Interface mutations in a nanobody against a DUF3617 protein

The target is a DUF3617 domain-containing protein from Comamonadaceae.

Target sequence: MRKLLFTACLLMAAPLLQAAGESAPANAPPLTGTWSWSLFGGSCTETWQYRSNRTVLSTSGQEVAEKTYEVAKLPDANGFYKLVETVVRQNDKKDCSGALLEGPGEQITRFIQFSPQRDKMLVCEKASLQACFGPVSKME

Starting nanobody, numbered sequentially rather than by an antibody scheme: QLQLVESGGGLVQAGGSLRLSCTASGSKYGMGWFRQGPGKEREFVAYINSDGGVTYYADSVKGRFTISRDNAKNTLYLQMNSLKSEDTAVYYCAAIRHSRGIIDVWGKGTRVTVSS

Computed backbone of the complex, before any changes:
């Protein structure tokens, strides 16, 4: 007697369970989503919405910028993922520090580490802990 | 190369005043004061942008502390009035580059002790 009809239901459940528990391998960057960080004792907030199509919407105070990004698929030996962002467009508003972006085509290189629970990240200028900000928290 | 040289820390009685100074070799940076109290994490105190047009203060120091800068002298100041025991900390000057608040250079810190 073939149990493939119930096996087909188990296959649907297996994809659902795998989808629910399925994430990229433990070393893959869990960057997609919306992240938030506050500066100056909470006086100003920055957000980043990283999308699966390799775009990011960033806000800082009144500044809004659309960027593209590339992120390494694997971390280096010290657990850092290289992230390169390129500005596509911006409004003419000041960021949290009172500054403006240089303009479209500006590239920003960062190195990121994720917390074990993948809900926080540390953002650094180099693949080291010397010049970092954060932790930046994932929203939701 | 940006260098930060701090001065003005010391022992002061509660209700007293103290002025911290930080000499920086460049005026294009936003500048900030941070502090670390005993057994606490380093916390933000005050920020001033490169031309002085934007300032922020931690809620705990608003109305008591004033950040200012003299770009002709490349000097950052923190005027601290009405000092309280909870203001006891090592105070750090910092140069802040970019909108993301990245600390480019830290000073060595200067100790402020507020006695009751």
């Amino acid at each position: 007697m073939r149990k493939l009809l119930f096996t087909a239901c188990l296959l649907m459940a297996a994809p659902l369970l795998q989808a629910a528990g399925e994430s990229a391998p433990a070393n893959a960057p869990p960057l997609t989503g919306t992240w938030s960080w506050s500066l100056f004792g909470g006086s100003c907030t920055e957000t980043w919405q990283y999308r699966s199509n390799r775009t990011v919407l960033s806000t800082s105070g009144q500044e809004v910028a659309e960027k593209t990004y590339e992120v390494a698929k694997l971390p280096d030996a010290n657990g850092f993922y290289k992230l390169v962002e390129t500005v596509v467009r911006q409004n003419d508003k000041k960021d949290c520090s009172g500054a403006l972006l240089e303009g479209p085509g500006e590239q920003i290189t960062r190195f990121i580490q994720f917390s074990p629970q993948r809900d926080k990240m540390l953002v650094c200028e180099k693949a080291s802990l010397q010049a970092c900000f954060g932790p930046v928290s994932k929203m939701e | 190369q940006l260098q930060l040289v701090e001065s003005g820390g010391g022992l002061v009685q509660a209700g007293g005043s103290l002025r911290l100074s930080c000499t920086a070799s460049g005026s294009k940076y936003g500048m900030g004061w941070f502090r670390q109290g005993p057994g606490k994490e380093r916390e933000f105190v005050a920020y001033i942008n490169s031309d002085g047009g934007v300032t922020y203060y931690a809620d705990s120091v608003k109305g008591r502390f004033t950040i200012s800068r003299d770009n002709a002298k490349n000097t950052l100041y923190l005027q601290m009035n009405s000092l309280k025991s909870e203001d006891t900390a090592v105070y750090y000057c910092a140069a802040i580059r970019h909108s993301r608040g990245i600390i480019d250079v830290w000073g060595k810190g200067t100790r402020v002790t507020v006695s009751s």

Every structure and effect described here is a computational prediction, and no binding has been measured.

The first round mutates the binder with Tyr47Ala, which on a first reading of the prediction hurts binding. Tyr47 lies against target Phe40 and Ser97 and hydrogen bonds to the Ser97 backbone. Alanine has neither the ring nor the hydroxyl for this, which probably explains why the variant cannot be placed reliably on the target. The starting nanobody remains the working design.

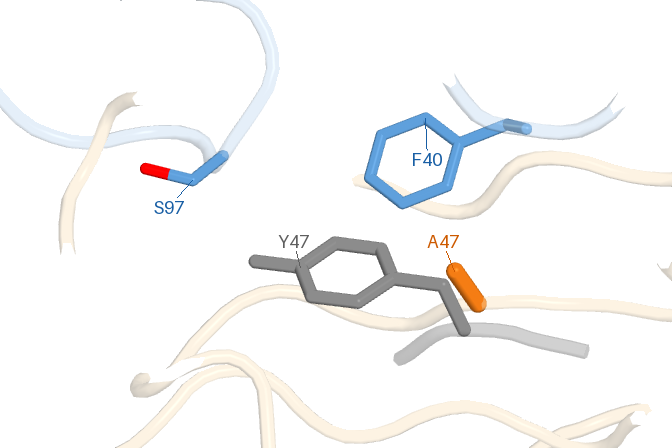
Tyr47Ala beside target Phe40 and Ser97, with the old side chain gray, the new one orange and target residues blue. In every panel, a dashed line is a polar contact in that particular model; a bond that most other predictions lack is treated as absent in the text.

The second round tries Gly53Asp, and it would seem to leave predicted affinity higher. Glycine has no stable partner, whereas aspartate forms a salt bridge with target Lys94. Binder Asn49 also gains a hydrogen bond to the backbone of target Gly98, and binder Tyr56 meets target Cys96, suggesting that the charge pair settles the nanobody against this loop. The mutation is kept.

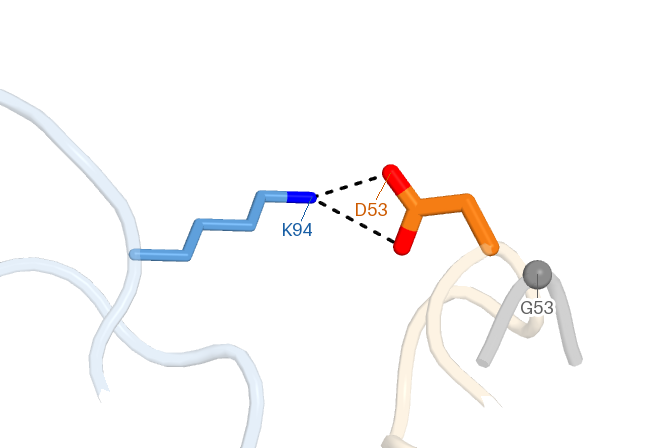
Gly53Asp with target Lys94.

In the third round, the variant combining Asp51Pro, Asp53Asn and Tyr56Ala shows greatly reduced predicted binding. No dependable pose emerges. In the working design, Asp51 grazes target Lys94, Asp53 pairs with it, and Tyr56 covers target Phe40, Ser43, Cys44 and Cys96 while hydrogen bonding to the Cys96 backbone. Losing the charges or the ring could be responsible, as could the proline, and all are discarded.

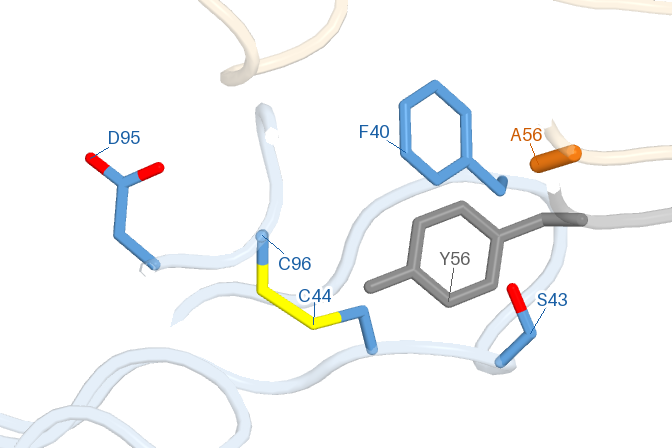
Tyr56Ala with target Phe40, Ser43, Cys44, Asp95 and Cys96.

With Val54Asp and His98Phe installed in the fourth round, the nanobody is expected to be a far inferior binder. Its placement is uncertain, so only the old contacts offer clues. Val54 rests on target Gly98, where a charge may be unwelcome, and His98 makes a hydrogen bond to target Glu125 that a phenylalanine side chain cannot. Neither mutation is retained.

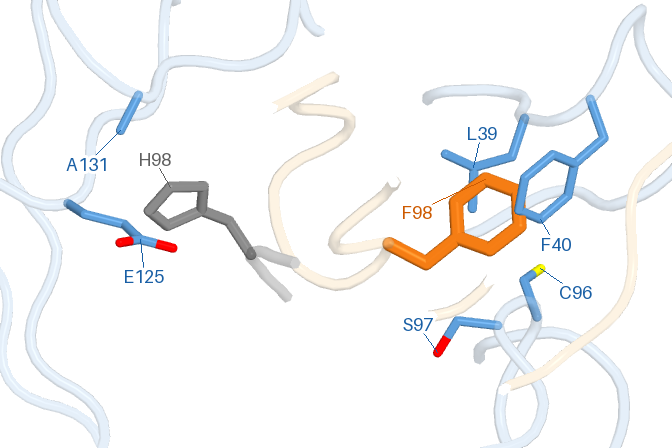
His98Phe laid onto the working design's pose, near target Leu39, Phe40, Ser97 and Glu125.

The fifth round pairs Asp53Pro with Tyr56Asn, which, put simply, makes the modelled binder stick much less tightly. Proline cannot pair with target Lys94, and asparagine is probably too small to replace the tyrosine over target Phe40 and Cys96. The variant has no convincing pose and is dropped.

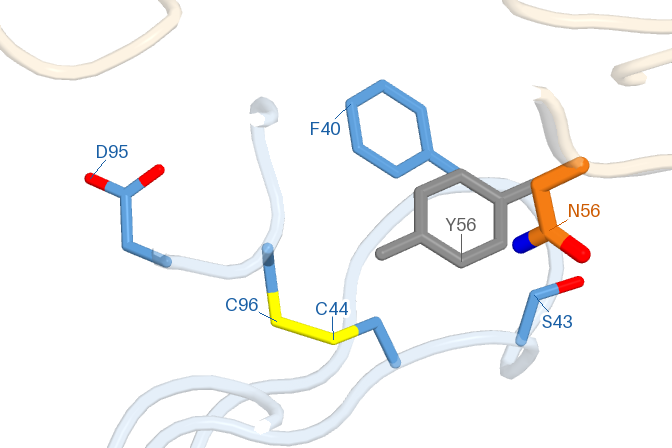
Tyr56Asn laid onto the working design's pose, near target Phe40, Ser43, Cys44 and Cys96.

The sixth round introduces Asn49Leu, His98Trp and Ile102His, and at first sight these hurt predicted binding severely. Asn49 normally hydrogen bonds to the target Gly98 backbone and His98 to target Glu125, while Ile102 sits against target Glu125, Ala131 and Phe133. Altered polarity and added bulk may disturb these contacts, but without a trustworthy pose the cause stays open. The working design stands.

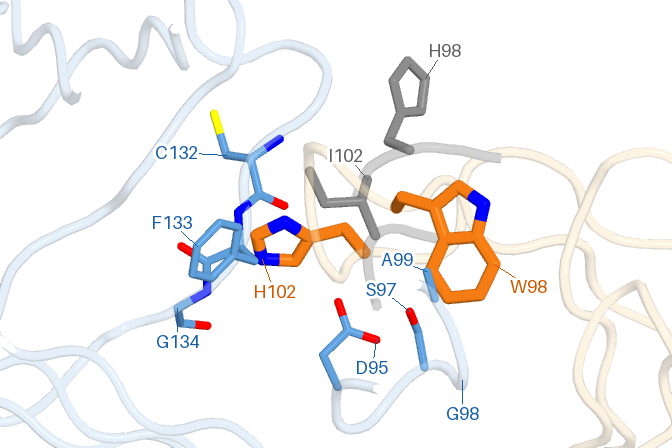
Ile102His and His98Trp laid onto the working design's pose, near target Ser97, Gly98, Cys132 and Phe133.

In the seventh round, Asp53Gly, His98Thr and Ile102Ala would seem to leave computed affinity lower. The salt bridge to target Lys94 disappears along with the hydrogen bond from binder Asn49, undoing gains of the second round. Thr98 loses target Glu125 and only brushes Ser97, while Ala102 retains just target Phe133. The missing aspartate may suffice to explain the decline, though it is not isolated here. The set is rejected.

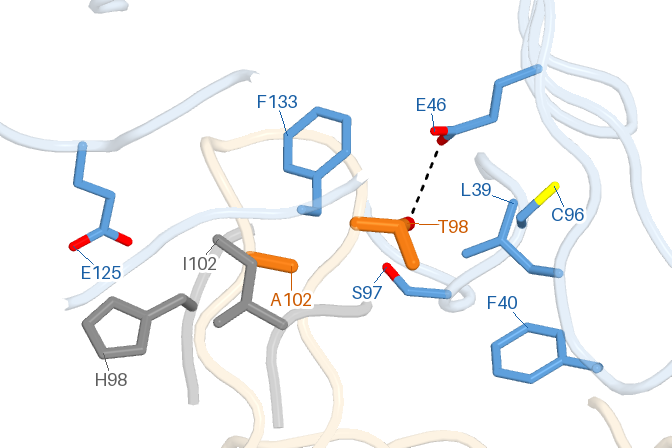
Ile102Ala and His98Thr with target Phe40, Ser97, Glu125 and Phe133.

The Ile102Leu variant of the eighth round shows essentially unchanged predicted binding. Leucine keeps the contacts with target Glu125, Ala131 and Phe133 and adds Cys132. This largely nonpolar patch apparently accepts either branching pattern, and the working design keeps isoleucine.

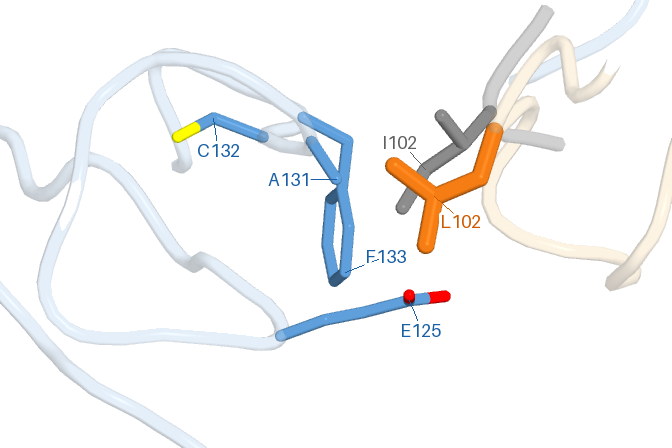
Ile102Leu with target Glu125, Ala131, Cys132 and Phe133.

With Asp51His, Arg100Leu and Gly101Tyr in place for the ninth round, the nanobody is predicted to be a roughly equivalent binder. The pose moves, and where Gly101 hardly reaches target Leu39, tyrosine contacts target Trp37, Leu39, Glu46, Cys96 and Ser97, hydrogen bonding to Glu46 and Ser60. Binder position 100 loses a salt bridge to target Glu46 and most of its contact with Phe133, but escapes the like charge of Lys67. Binder His51 has no steady partner, and Ile102 leaves target Phe133. Gains and losses plausibly cancel, and nothing is carried forward.

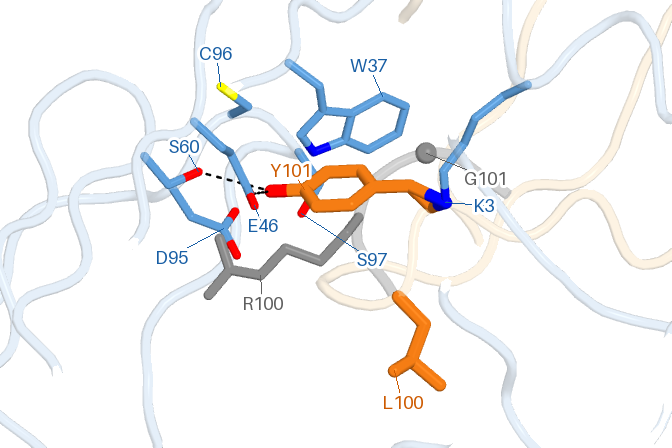
Gly101Tyr and Arg100Leu with target Trp37, Glu46, Ser60, Cys96 and Ser97.

The tenth round combines Ile96Leu, Ser99Arg and Ile102Met, and in plain terms the binder is predicted to stick far more tightly. Ser99 only skims target Arg110 and Glu125, whereas Arg99 hydrogen bonds to the backbone of target Leu100. Leu96 trades a faint contact with target Phe40 for one with Ser97, and Met102 keeps only target Phe133.

As the nanobody shifts, its Asp51 pairs with target Lys94, and its Arg100 leaves target Lys67 and Phe133 for Asp95 and the Ala99 backbone. Better charge matching may underlie the gain, although this round credits no single mutation. All three enter the working design.

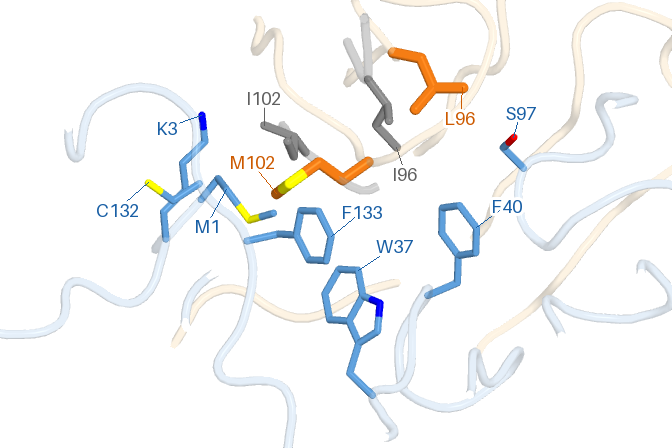
Ile102Met and Ile96Leu with target Phe40, Ser97, Cys132 and Phe133.

A first look at Arg100Thr, in the eleventh round, finds it about neutral for predicted binding. Arg100 forms salt bridges with target Glu63 and Asp95 and lies along target Ala99, Leu100 and Leu101; threonine instead rests on target Phe133. In the adjusted pose, binder Arg99 takes over Glu63, and binder Arg97 engages target Glu125 as His98 releases it. The neighbouring arginines appear to compensate, but the mutation is not adopted.

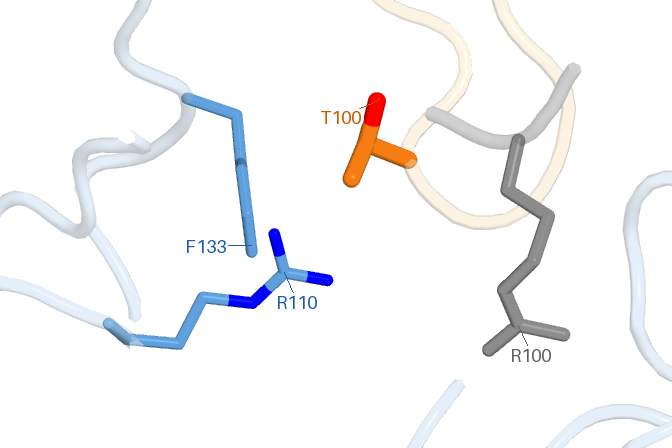
Arg100Thr with target Arg110 and Phe133, the old binder laid onto the new pose.

It would seem that Tyr47Met and Tyr56Pro, in the twelfth round, leave modelled affinity much lower. Methionine still touches target Phe40 and Ser97, and proline only Phe40, but the hydrogen bonds to the target Ser97 and Cys96 backbones are gone. The pose also moves, drawing binder Phe44 off target Gly41. Nonpolar contact alone appears a poor substitute for the pair of tyrosines, and both stay.

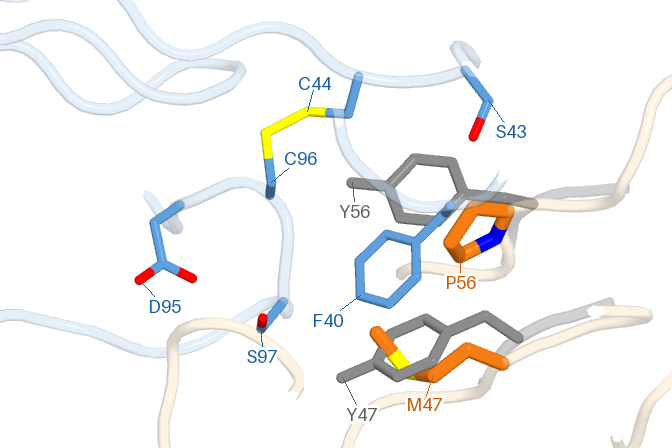
Tyr56Pro and Tyr47Met with target Phe40, Ser43, Cys44, Cys96 and Ser97.

The thirteenth round's Leu96Ile variant shows reduced binding in the prediction. Leucine is only marginally in contact with target Ser97, and isoleucine with target Phe40, so local contacts do not explain the result. The effect may be indirect, since the pose shifts and binder Arg100 withdraws from target Asp95 and Ala99 toward the positive Lys67. Leucine is retained.

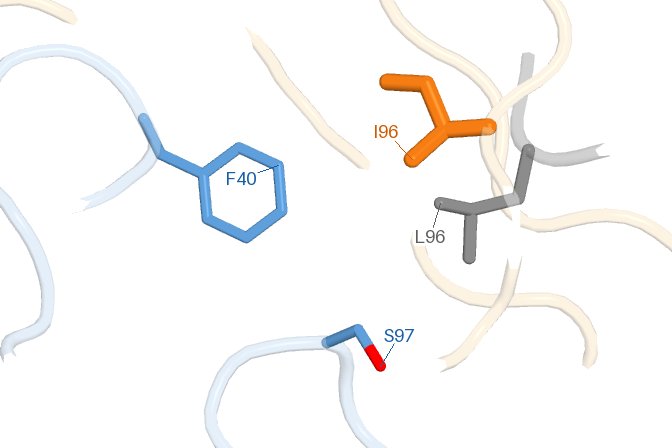
Leu96Ile with target Phe40 and Ser97.

With Leu96Ile, His98Pro and Gly101Val installed in the fourteenth round, the binder is expected to be about equivalent. Ile96 grazes target Phe40, and Pro98 gives up the hydrogen bond to target Glu125. Unlike glycine, Val101 fits against target Leu39 and Phe40, and in the altered pose binder Arg97 and Arg99 pair with target Glu125 and Glu63, respectively. These gains may offset the cost of isoleucine, but the working design is unchanged.

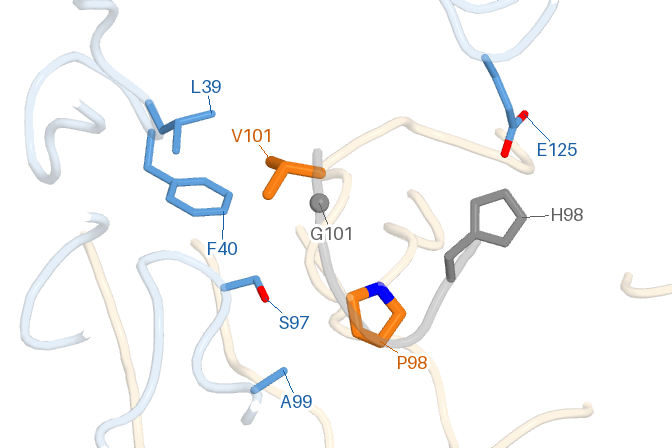
Gly101Val and His98Pro with target Leu39, Phe40, Ser97, Ala99 and Glu125.

The fifteenth round joins Leu96Ile to Arg100Thr, which, put simply, makes the binder stick more tightly in the prediction. The pose shifts, Ile96 rests against target Phe40, and Thr100 exchanges the arginine's salt bridges for contact with target Phe133. Binder Arg97 pairs with target Glu125, while His98 moves onto target Ser97 and Ala99. Neither mutation helps alone, so they appear interdependent, perhaps because threonine removes the repulsion from target Lys67 that accompanies Ile96 in the thirteenth round. Both are kept.

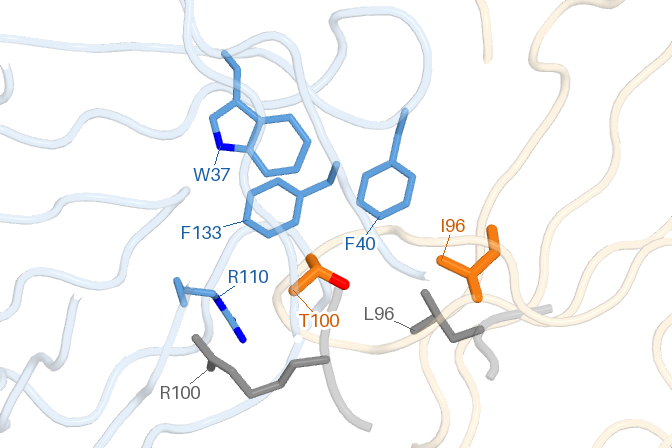
Arg100Thr and Leu96Ile with target Trp37, Phe40, Arg110 and Phe133, the old binder laid onto the new pose.

The best design of the series differs from the start by Gly53Asp, Ser99Arg, Arg100Thr and Ile102Met. It is predicted to bind far better, with a confidently modelled interface.

Final sequence: QLQLVESGGGLVQAGGSLRLSCTASGSKYGMGWFRQGPGKEREFVAYINSDGDVTYYADSVKGRFTISRDNAKNTLYLQMNSLKSEDTAVYYCAAIRHRTGMIDVWGKGTRVTVSS

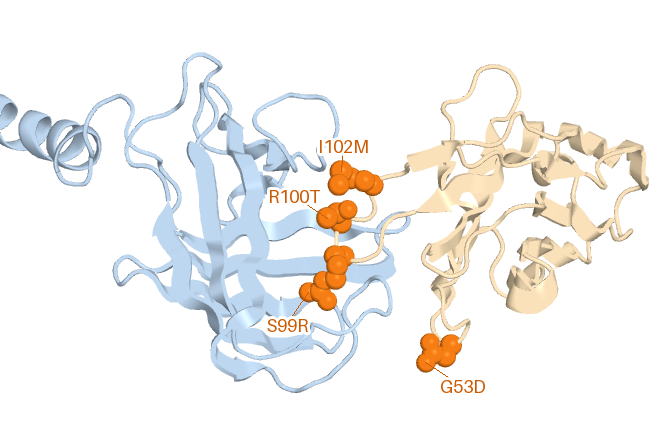
The final complex, with the target pale blue, the binder pale orange and side chains differing from the start as orange spheres.

Against this target, the predictions favor tyrosines at binder positions 47 and 56, which join binder Phe44 around target Phe40 and hydrogen bond to the loop backbone at target Cys96 and Ser97. Nearby they favor aspartate at binder position 53, with Asp51 in support, facing target Lys94, while binder Asn49 and Val54 meet target Gly98. Binder arginines at 97 and 99 complement target Glu125, Glu63 and Asp95, and a sizeable nonpolar residue at binder position 102 suits the patch around target Phe133.

Binder positions 96 and 100 are best chosen together, with isoleucine and threonine the preferred pair. The predictions argue against stripping the tyrosines, removing the charge at 53 or leaving a positive side chain beside target Lys67. Large aromatics at binder position 98 also warrant caution, although they appear only alongside other mutations.